The target was a DUF2441 domain-containing protein, possibly represented here by a single domain. Its site combined a helix, a short strand and the neighboring loops.

Target sequence: MEQYTTYRVKGKEIGLTFLFKYTLNGDLNGFEVAEGVLEDKQMSWLFSPRFPATESLIKANWINNTDICSKFDISIKPADISFNAMWTIFEYKVGKLEAEKEYKKMKEAEIIECMIAIPGYLKHIRENSIAQIHLCRYISKKRYQDELPTSPKGKNENPLLRNLAYKKTEK

Starting nanobody (VHH), numbered sequentially along the chain: EVQLVESGGGLVQAGGSLRLFCAASGFTLSDYNIAWLRQAPGKRREWVALILPKSGTVYADSVKDRFTISRDNAKNTVSLQMNSLKPEDTAIYFCARAGGGGIDLWGQGTQVTVSS

The predicted pose of the binder on its target:
């Protein structure tokens, strides 16, 4: 289960509704025309550089934009960063009480950092046959801050397929 | 001269695959938002996929998980890999460049026909 923030952009008089979905680190996860059909002029307008390629951009250029807000209502459904969400994405459901005690000590930024790291951790241990630790220790020892090594084939990586200059999430 | 030229279209059976190419001349593709759009006979033009300068990609729901847009900066091309094709994917496919004022350059289109 992926966690993302959804911006719903509903036309006041135009029969269009957009959904923009961003991951916890602000990358665009999805875009959908939930209601209506884009005509050529609307596609031209939307796909220009105003397209909100990151959460920073929709916050900076859409949320308080007078021209956009005159035509659209924007509502936000925040990502679920609750303990239950973290427990679910961690998948190894052992030691729940201890894990929840550790979660309650975390600042919001630490929770987000941890939830961003979990998918990469899970991929790493599966690919390398490493036993998964309990969530309570993952939190308490701050294992979400580990800089996980890339695949053993890292020297043979195709640079075009890897955005290593911007993201070090896989190899 | 500034232009976009699509290629790779053709006839394919349902379930098959095609790869479309969009080649740019006169400008650098990686500086722009590039879209694939399509228009079936008797229907409005619809967007298919968008690739952003820094590497973001988005897809229309109807093609999500079946189509992949990608860019080859060395060749100055954008491609659209179309898998698991269905008859409703039959259309003329266009690539388009979006600048500050919106879409300002269109290719001539390439026909894709998916037979049942």
């Amino acid at each position: 289960m992926e966690q993302y923030t959804t911006y719903r952009v509903k036309g006041k008089e135009i029969g269009l509704t957009f959904l923009f979905k961003y991951t916890l680190n602000g990358d665009l996860n999805g875009f959908e025309v939930a209601e209506g059909v884009l005509e050529d002029k609307q596609m031209s307008w939307l796909f220009s550089p105003r397209f909100p390629a990151t959460e920073s951009l929709i916050k900076a250029n859409w949320i308080n934009n007078t021209d956009i807000c005159s035509k659209f209502d924007i509502s936000i459904k925040p990502a679920d960063i609750s303990f239950n969400a973290m427990w679910t994405i961690f998948e190894y459901k052992v030691g729940k009480l201890e894990a929840e005690k550790e979660y309650k000590k975390m600042k919001e930024a630490e929770i987000i950092e941890c939830m961003i790291a979990i998918p990469g951790y899970l991929k790493h241990i599966r690919e390398n046959s490493i036993a998964q630790i309990h969530l309570c220790r993952y939190i308490s020892k701050k294992r979400y801050q580990d800089e996980l090594p890339t695949s053993p084939k890292g020297k043979n990586e195709n640079p075009l397929l890897r955005n290593l200059a911007y993201k070090k999430t896989e190899k | 001269e500034v232009q976009l030229v699509e290629s790779g279209g053709g006839l394919v059976q349902a379930g098959g695959s095609l790869r479309l190419f969009c080649a740019a001349s006169g400008f650098t593709l990686s500086d722009y938002n590039i879209a694939w759009l399509r228009q079936a006979p008797g229907k409005r033009r619809e967007w298919v996929a968008l690739i952003l300068p820094k590497s973001g990609t988005v897809y229309a729901d109807s093609v999500k998980d079946r189509f992949t847009i990608s860019r080859d900066n060395a060749k100055n091309t954008v491609s659209l890999q179309m898998n698991s094709l269905k008859p409703e994917d039959t259309a003329i496919y266009f690539c388009a460049r979006a600048g500050g004022g919106g879409i300002d350059l269109w290719g001539q289109g390439t026909q894709v026909t998916v037979s049942s």

The structures below were modelled, and every gain, loss or tie was a computed estimate rather than a measurement. Each design made swaps in the best nanobody so far, the incumbent, and was compared with it.

At the start, the nanobody's Trp47, Leu50, Leu52 and Val58 covered a hydrophobic patch formed by the target's Leu28, Phe31, Phe47, Phe51 and Ala53. Its Asn33 hydrogen-bonded to the backbone of target Phe47 and Ser48, and its Ile103 made a backbone hydrogen bond to target Ser44. In the framework, Leu37 and Arg45 lay against target Met43, Arg44 formed a salt bridge with target Glu39, and Asp61 sat close to the like-charged target Glu32.

The first design, A35Y + K54R + V58I, was strongly disfavored by the calculation. The binder's Ala35 in CDR1 and Lys54 in CDR2 had made no lasting target contact, while Val58 in CDR2 had rested against target Leu28, Phe31 and Phe51. The variant could not be placed reliably. Added bulk may have disturbed the fit, but no single swap could be blamed.

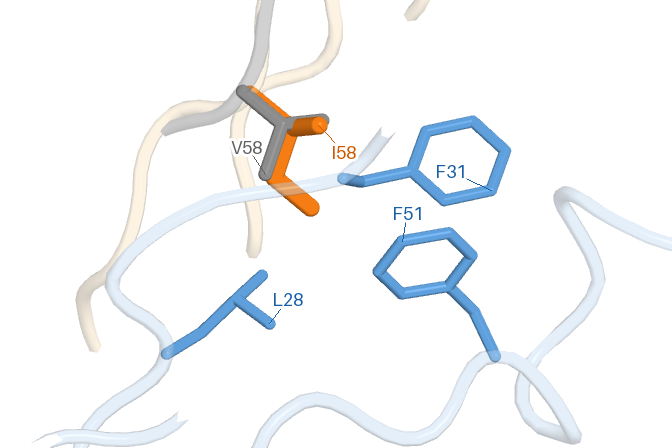
V58I, overlaid on the earlier pose near target Leu28, Phe31 and Phe51, with the old side chain gray, the new one orange and target residues blue. Only one of the repeated predictions is pictured each time, with dashes for its possible hydrogen bonds; the discussion ignores those that don't recur across predictions.

For V58L alone, the predicted effect was negative. Leucine kept the hydrophobic character of the binder's Val58, yet the binding mode became uncertain. Since leucine is longer and branches farther from the backbone, shape probably mattered here as well as hydrophobicity.

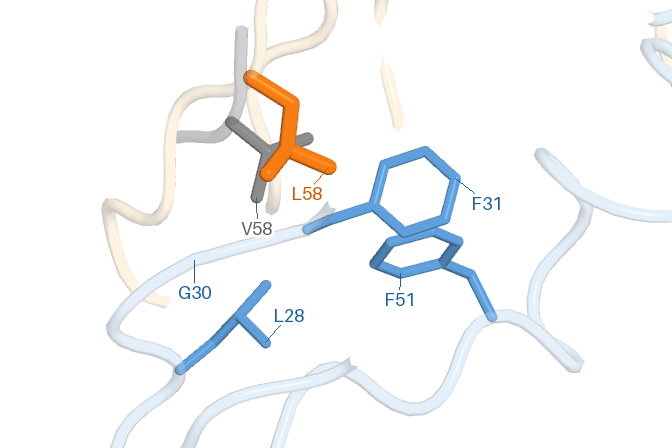
V58L beside target Leu28, Phe31 and Phe51.

A98S + G99Q had a large negative predicted effect. The binder's Ala98 and Gly99, both in CDR3, had grazed target Ser48 and Pro49, with Ala98 also near target Phe47. With larger, polar side chains there, the model found no dependable arrangement. The loop may have lacked room for them or needed the flexibility of glycine.

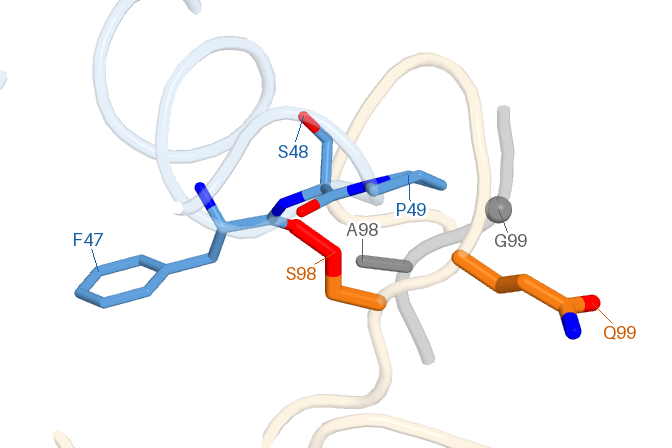
A98S + G99Q with target Phe47, Ser48 and Pro49.

The calculation favored L29V + G100E, which became the incumbent. Binder position 29 in CDR1 made no persistent target contact with either side chain. In CDR3, Glu100 brushed target Ser48 and Pro49 as the glycine had, and also came within reach of target Arg50. Opposite charges might have helped, but such faint contacts did not explain the gain or show which swap produced it.

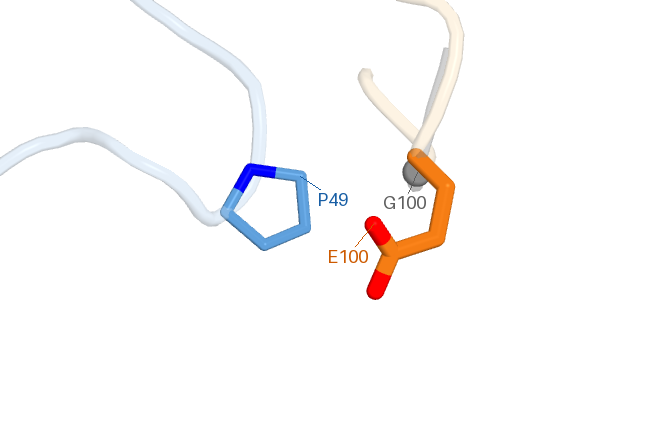
G100E next to target Pro49.

The predicted effect of G56T was positive, and this swap was carried forward too. The binder's Gly56 in CDR2 had made no regular contact with the target, whereas threonine settled against target Leu28. A small side chain may have helped by covering the edge of the hydrophobic patch, or by steadying the loop.

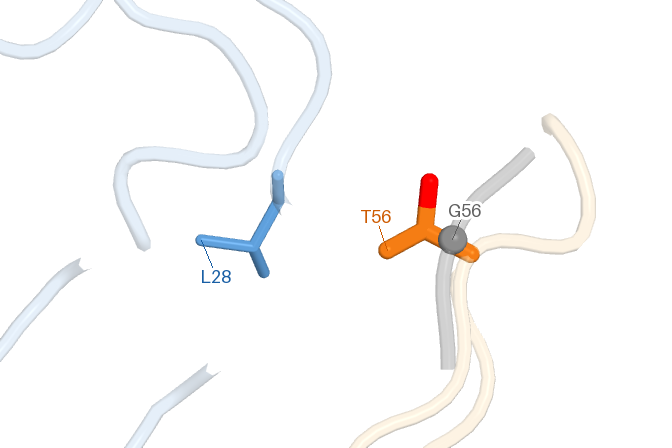
G56T and target Leu28.

V58L, made this time in the updated incumbent, was disfavored by the calculation. Here the binder's Val58 lay against target Phe31 and Phe51. Leucine kept Phe51 and reached target Leu28 but lost Phe31, suggesting that the longer side chain sat less comfortably on the patch.

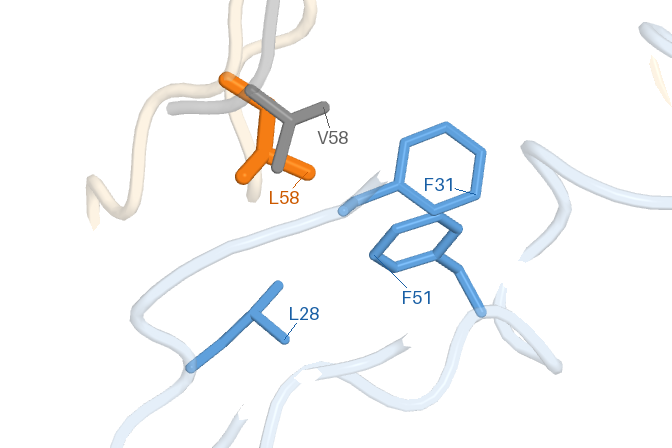
V58L among target Leu28, Phe31 and Phe51.

With V58L + I103L, the predicted effect was neutral, and the incumbent stayed. The binder's Leu58 now met target Leu28, Phe31 and Phe51 together. In CDR3, Leu103 preserved the isoleucine's packing and backbone hydrogen bond with target Ser44 and added contact with target Met43. The second swap may have offset the cost of the first, but the wider contact brought no net benefit.

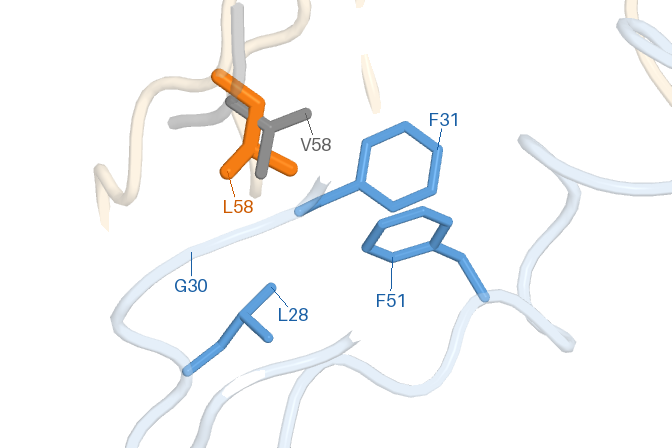
V58L as modelled in this pair of swaps, with target Leu28, Phe31 and Phe51.

N33R + E100F + I103S was heavily disfavored by the calculation, and its position on the target was left unresolved. The swaps replaced the binder's Asn33, which had hydrogen-bonded to the backbone of target Phe47 and Ser48, the lightly engaged Glu100, and Ile103, which had leaned on target Ser44. Arginine is probably too long to reproduce asparagine's short-range bonds, and serine offers little packing surface, although neither was tested alone.

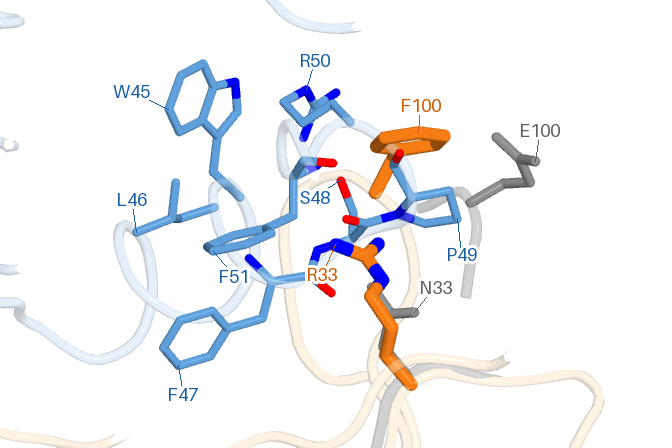
N33R + E100F, overlaid on the earlier pose along target Trp45 to Phe51.

The predicted effect of L50W + V58M + G101H was strongly negative. The binder's Leu50 in CDR2 had fitted against target Phe47 and Phe51, Val58 against target Phe31 and Phe51, and Gly101 in CDR3 had just skimmed target Ser44. All these side chains grew, and no trustworthy complex emerged. Crowding was a plausible cause, but its source was not isolated.

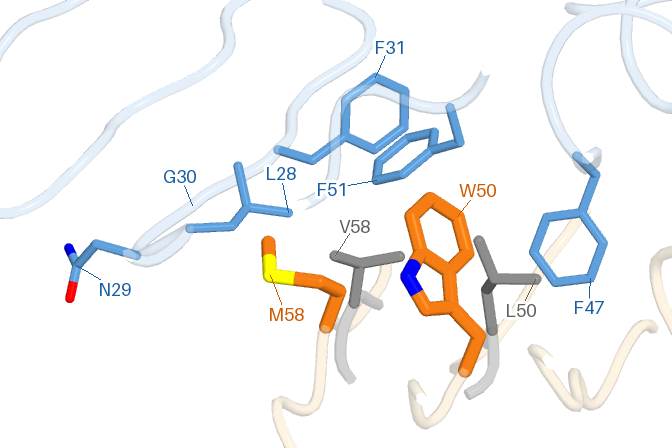
L50W + V58M facing target Leu28, Phe31, Phe47 and Phe51.

K54S + I103L was neither favored nor disfavored, and was set aside. Binder position 54 stayed out of steady contact, while Leu103 again added target Met43 and kept its bond to target Ser44. Elsewhere, the binder's Arg45 gained a salt bridge with target Asp40, but its Leu37 lost target Met43 and its Val58 lost target Phe51. These changes may have cancelled out.

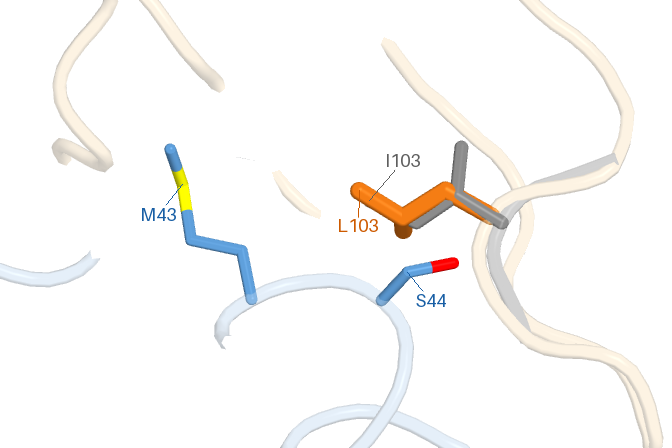
I103L against target Met43 and Ser44.

The calculation disfavored L50K + E100W + G101Y by a wide margin and gave it no convincing placement. Lysine put a charge where the binder's Leu50 had met target Phe47 and Phe51, and burying a charge without a partner is usually costly. Large rings also replaced Glu100 and Gly101, which had only grazed the target around Pro49 and Ser44. Either change could have contributed.

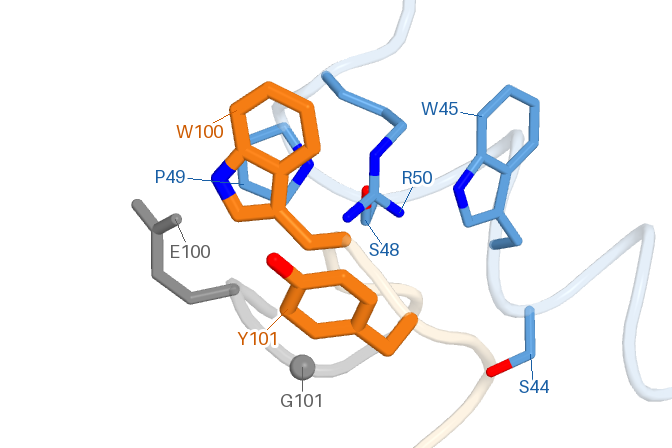
E100W + G101Y, overlaid on the earlier pose near target Ser44, Trp45, Ser48, Pro49 and Arg50.

On its own, I103L had essentially no predicted effect and was not adopted. The binder's Leu103 lay against target Met43 as well as Ser44 and retained the backbone hydrogen bond, and its Arg45 again paired with target Asp40. A backbone bond does not require a particular side chain, which may be why the two isomers served about equally well.

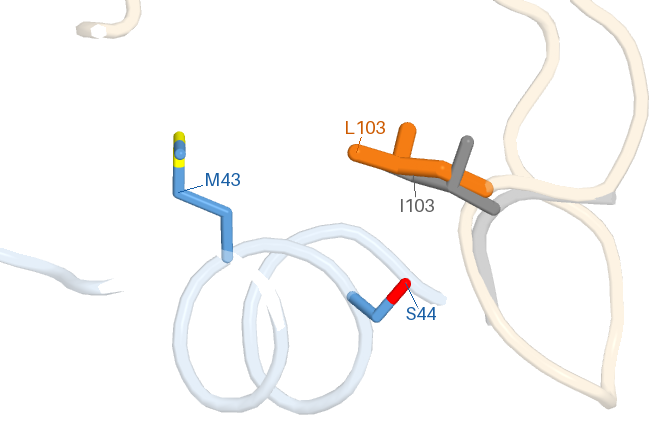
I103L alone, with target Met43 and Ser44.

T56S + A98G + I103L was favored by the calculation and became the incumbent. The binder's Ser56 only brushed target Leu28, where threonine had made firm contact. Ala98 had by then been resting against target Phe47, whereas Gly98 merely skirted target Phe47, Ser48 and Pro49. Leu103 added target Met43 as before, and the binder's Val58 lost target Phe51.

Because I103L alone had been neutral, the gain presumably involved one or both of the smaller residues. They may have let the loops settle more easily, but the contacts, mostly reduced, did not account for it.

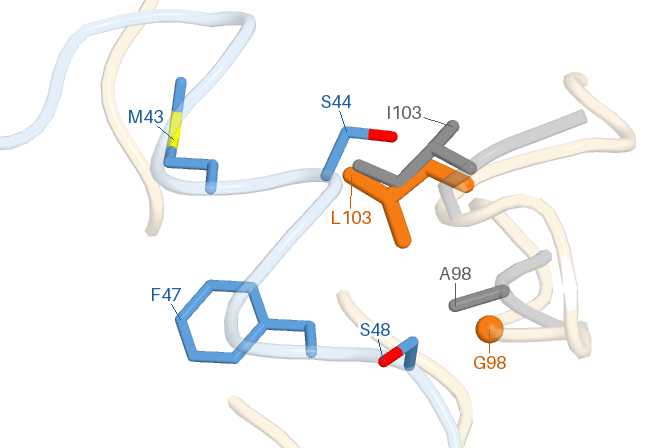
A98G + I103L along target Met43, Ser44, Phe47 and Ser48.

As a single swap, L50W had a large negative predicted effect. Exchanging the binder's Leu50, seated against target Phe47 and Phe51, for tryptophan was enough to leave the complex ill-defined. The indole ring was probably too big for this space. Together with the earlier lysine design, this suggested a need for a side chain both hydrophobic and moderate in size.

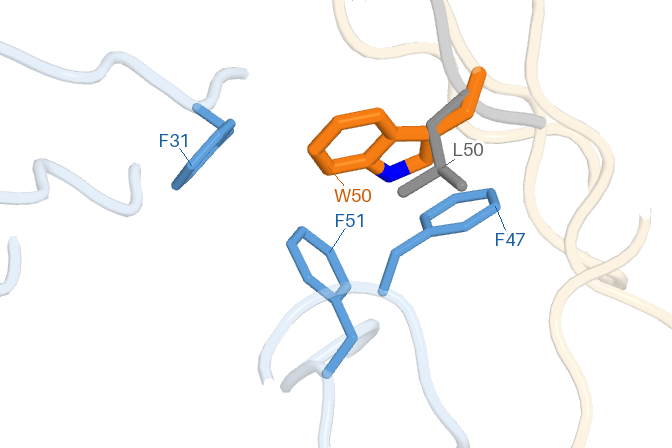
L50W with target Phe31, Phe47 and Phe51.

L52Y + G102Q was sharply disfavored by the calculation. The binder's Leu52 in CDR2 had lain against target Phe51 and Ala53, and Gly102 in CDR3 had passed lightly over target Ser44 and Ser48. The variant could not be located on the target with any certainty. A rigid ring on the patch or a side chain in the glycine-rich loop may have been at fault.

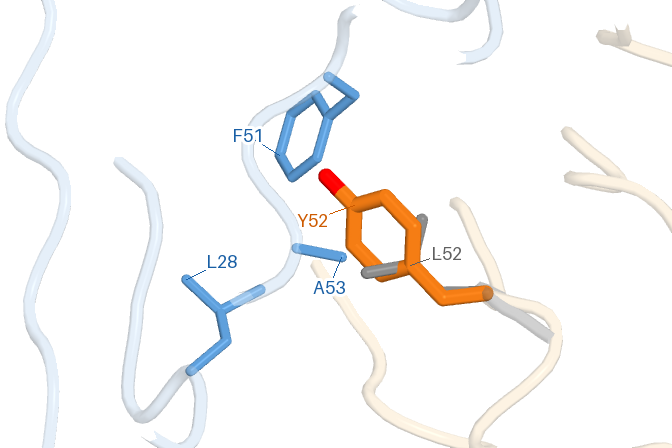
L52Y, overlaid on the earlier pose near target Leu28, Phe51 and Ala53.

For L52M the predicted effect was neutral, so leucine stayed. Methionine kept this binder position's contacts with target Phe51 and Ala53, and the binder's Val58 regained target Phe51. A flexible hydrophobic side chain of similar volume seemed able to do the same job.

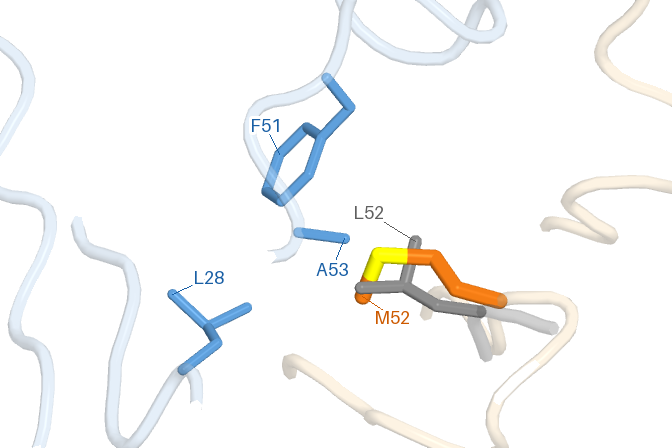
L52M against target Phe51 and Ala53, with target Leu28 also drawn.

E100D left the prediction about where it was and was not kept. Both glutamate and aspartate at this binder position made only glancing contact with target Pro49. The charge was unchanged, and side-chain length apparently mattered little at the rim of the site.

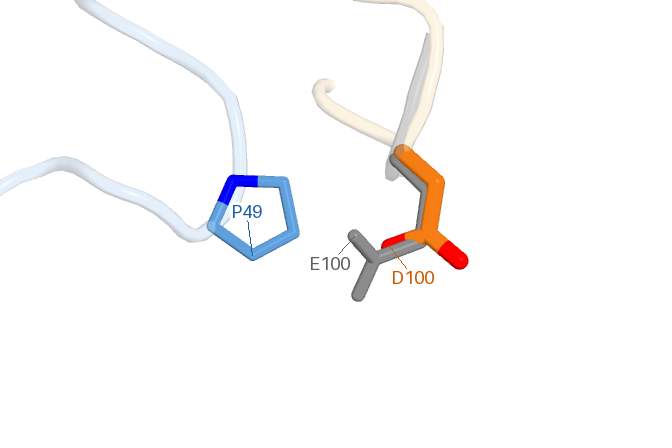
E100D beside target Pro49.

The best design overall was the incumbent established by T56S + A98G + I103L. Relative to the start it carried L29V + G56S + A98G + G100E + I103L. The calculation strongly favored it over the starting nanobody, and its interface was predicted with confidence.

Final sequence: EVQLVESGGGLVQAGGSLRLFCAASGFTVSDYNIAWLRQAPGKRREWVALILPKSSTVYADSVKDRFTISRDNAKNTVSLQMNSLKPEDTAIYFCARGGEGGLDLWGQGTQVTVSS

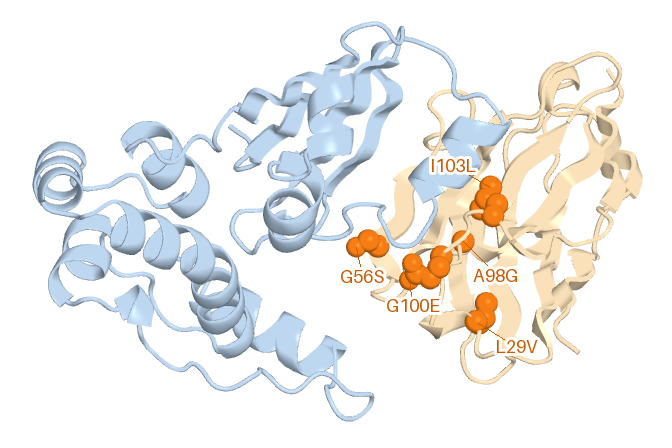
The whole final complex, with the target pale blue, the binder pale orange and side chains that differ from the start as orange spheres.

The predictions favored a binder that covered the target's Phe31, Phe47 and Phe51 with closely fitted hydrophobic side chains: Trp47, which was never varied, Leu50, leucine or methionine at 52, and valine at 58. They also favored a small hydroxyl-bearing residue at 56 near target Leu28, and leucine or isoleucine at 103 against the target's helix at Ser44. The best design retained the binder's Asn33 bonding to the target backbone, Leu37 against target Met43 and Arg44 paired with target Glu39, though none was tested separately. Its CDR3 was rich in glycine, with either acidic residue acceptable at 100.

The clearest swaps to avoid were tryptophan at binder position 50 and, less severely, leucine at 58. Designs with a charge at 50, arginine at 33, tyrosine at 52, or larger residues at 98, 99, 101 or 102 were also strongly disfavored, but only in combinations. Overall, the predictions rewarded a close fit to the hydrophobic patch, and extra contacts alone did not reliably improve a design.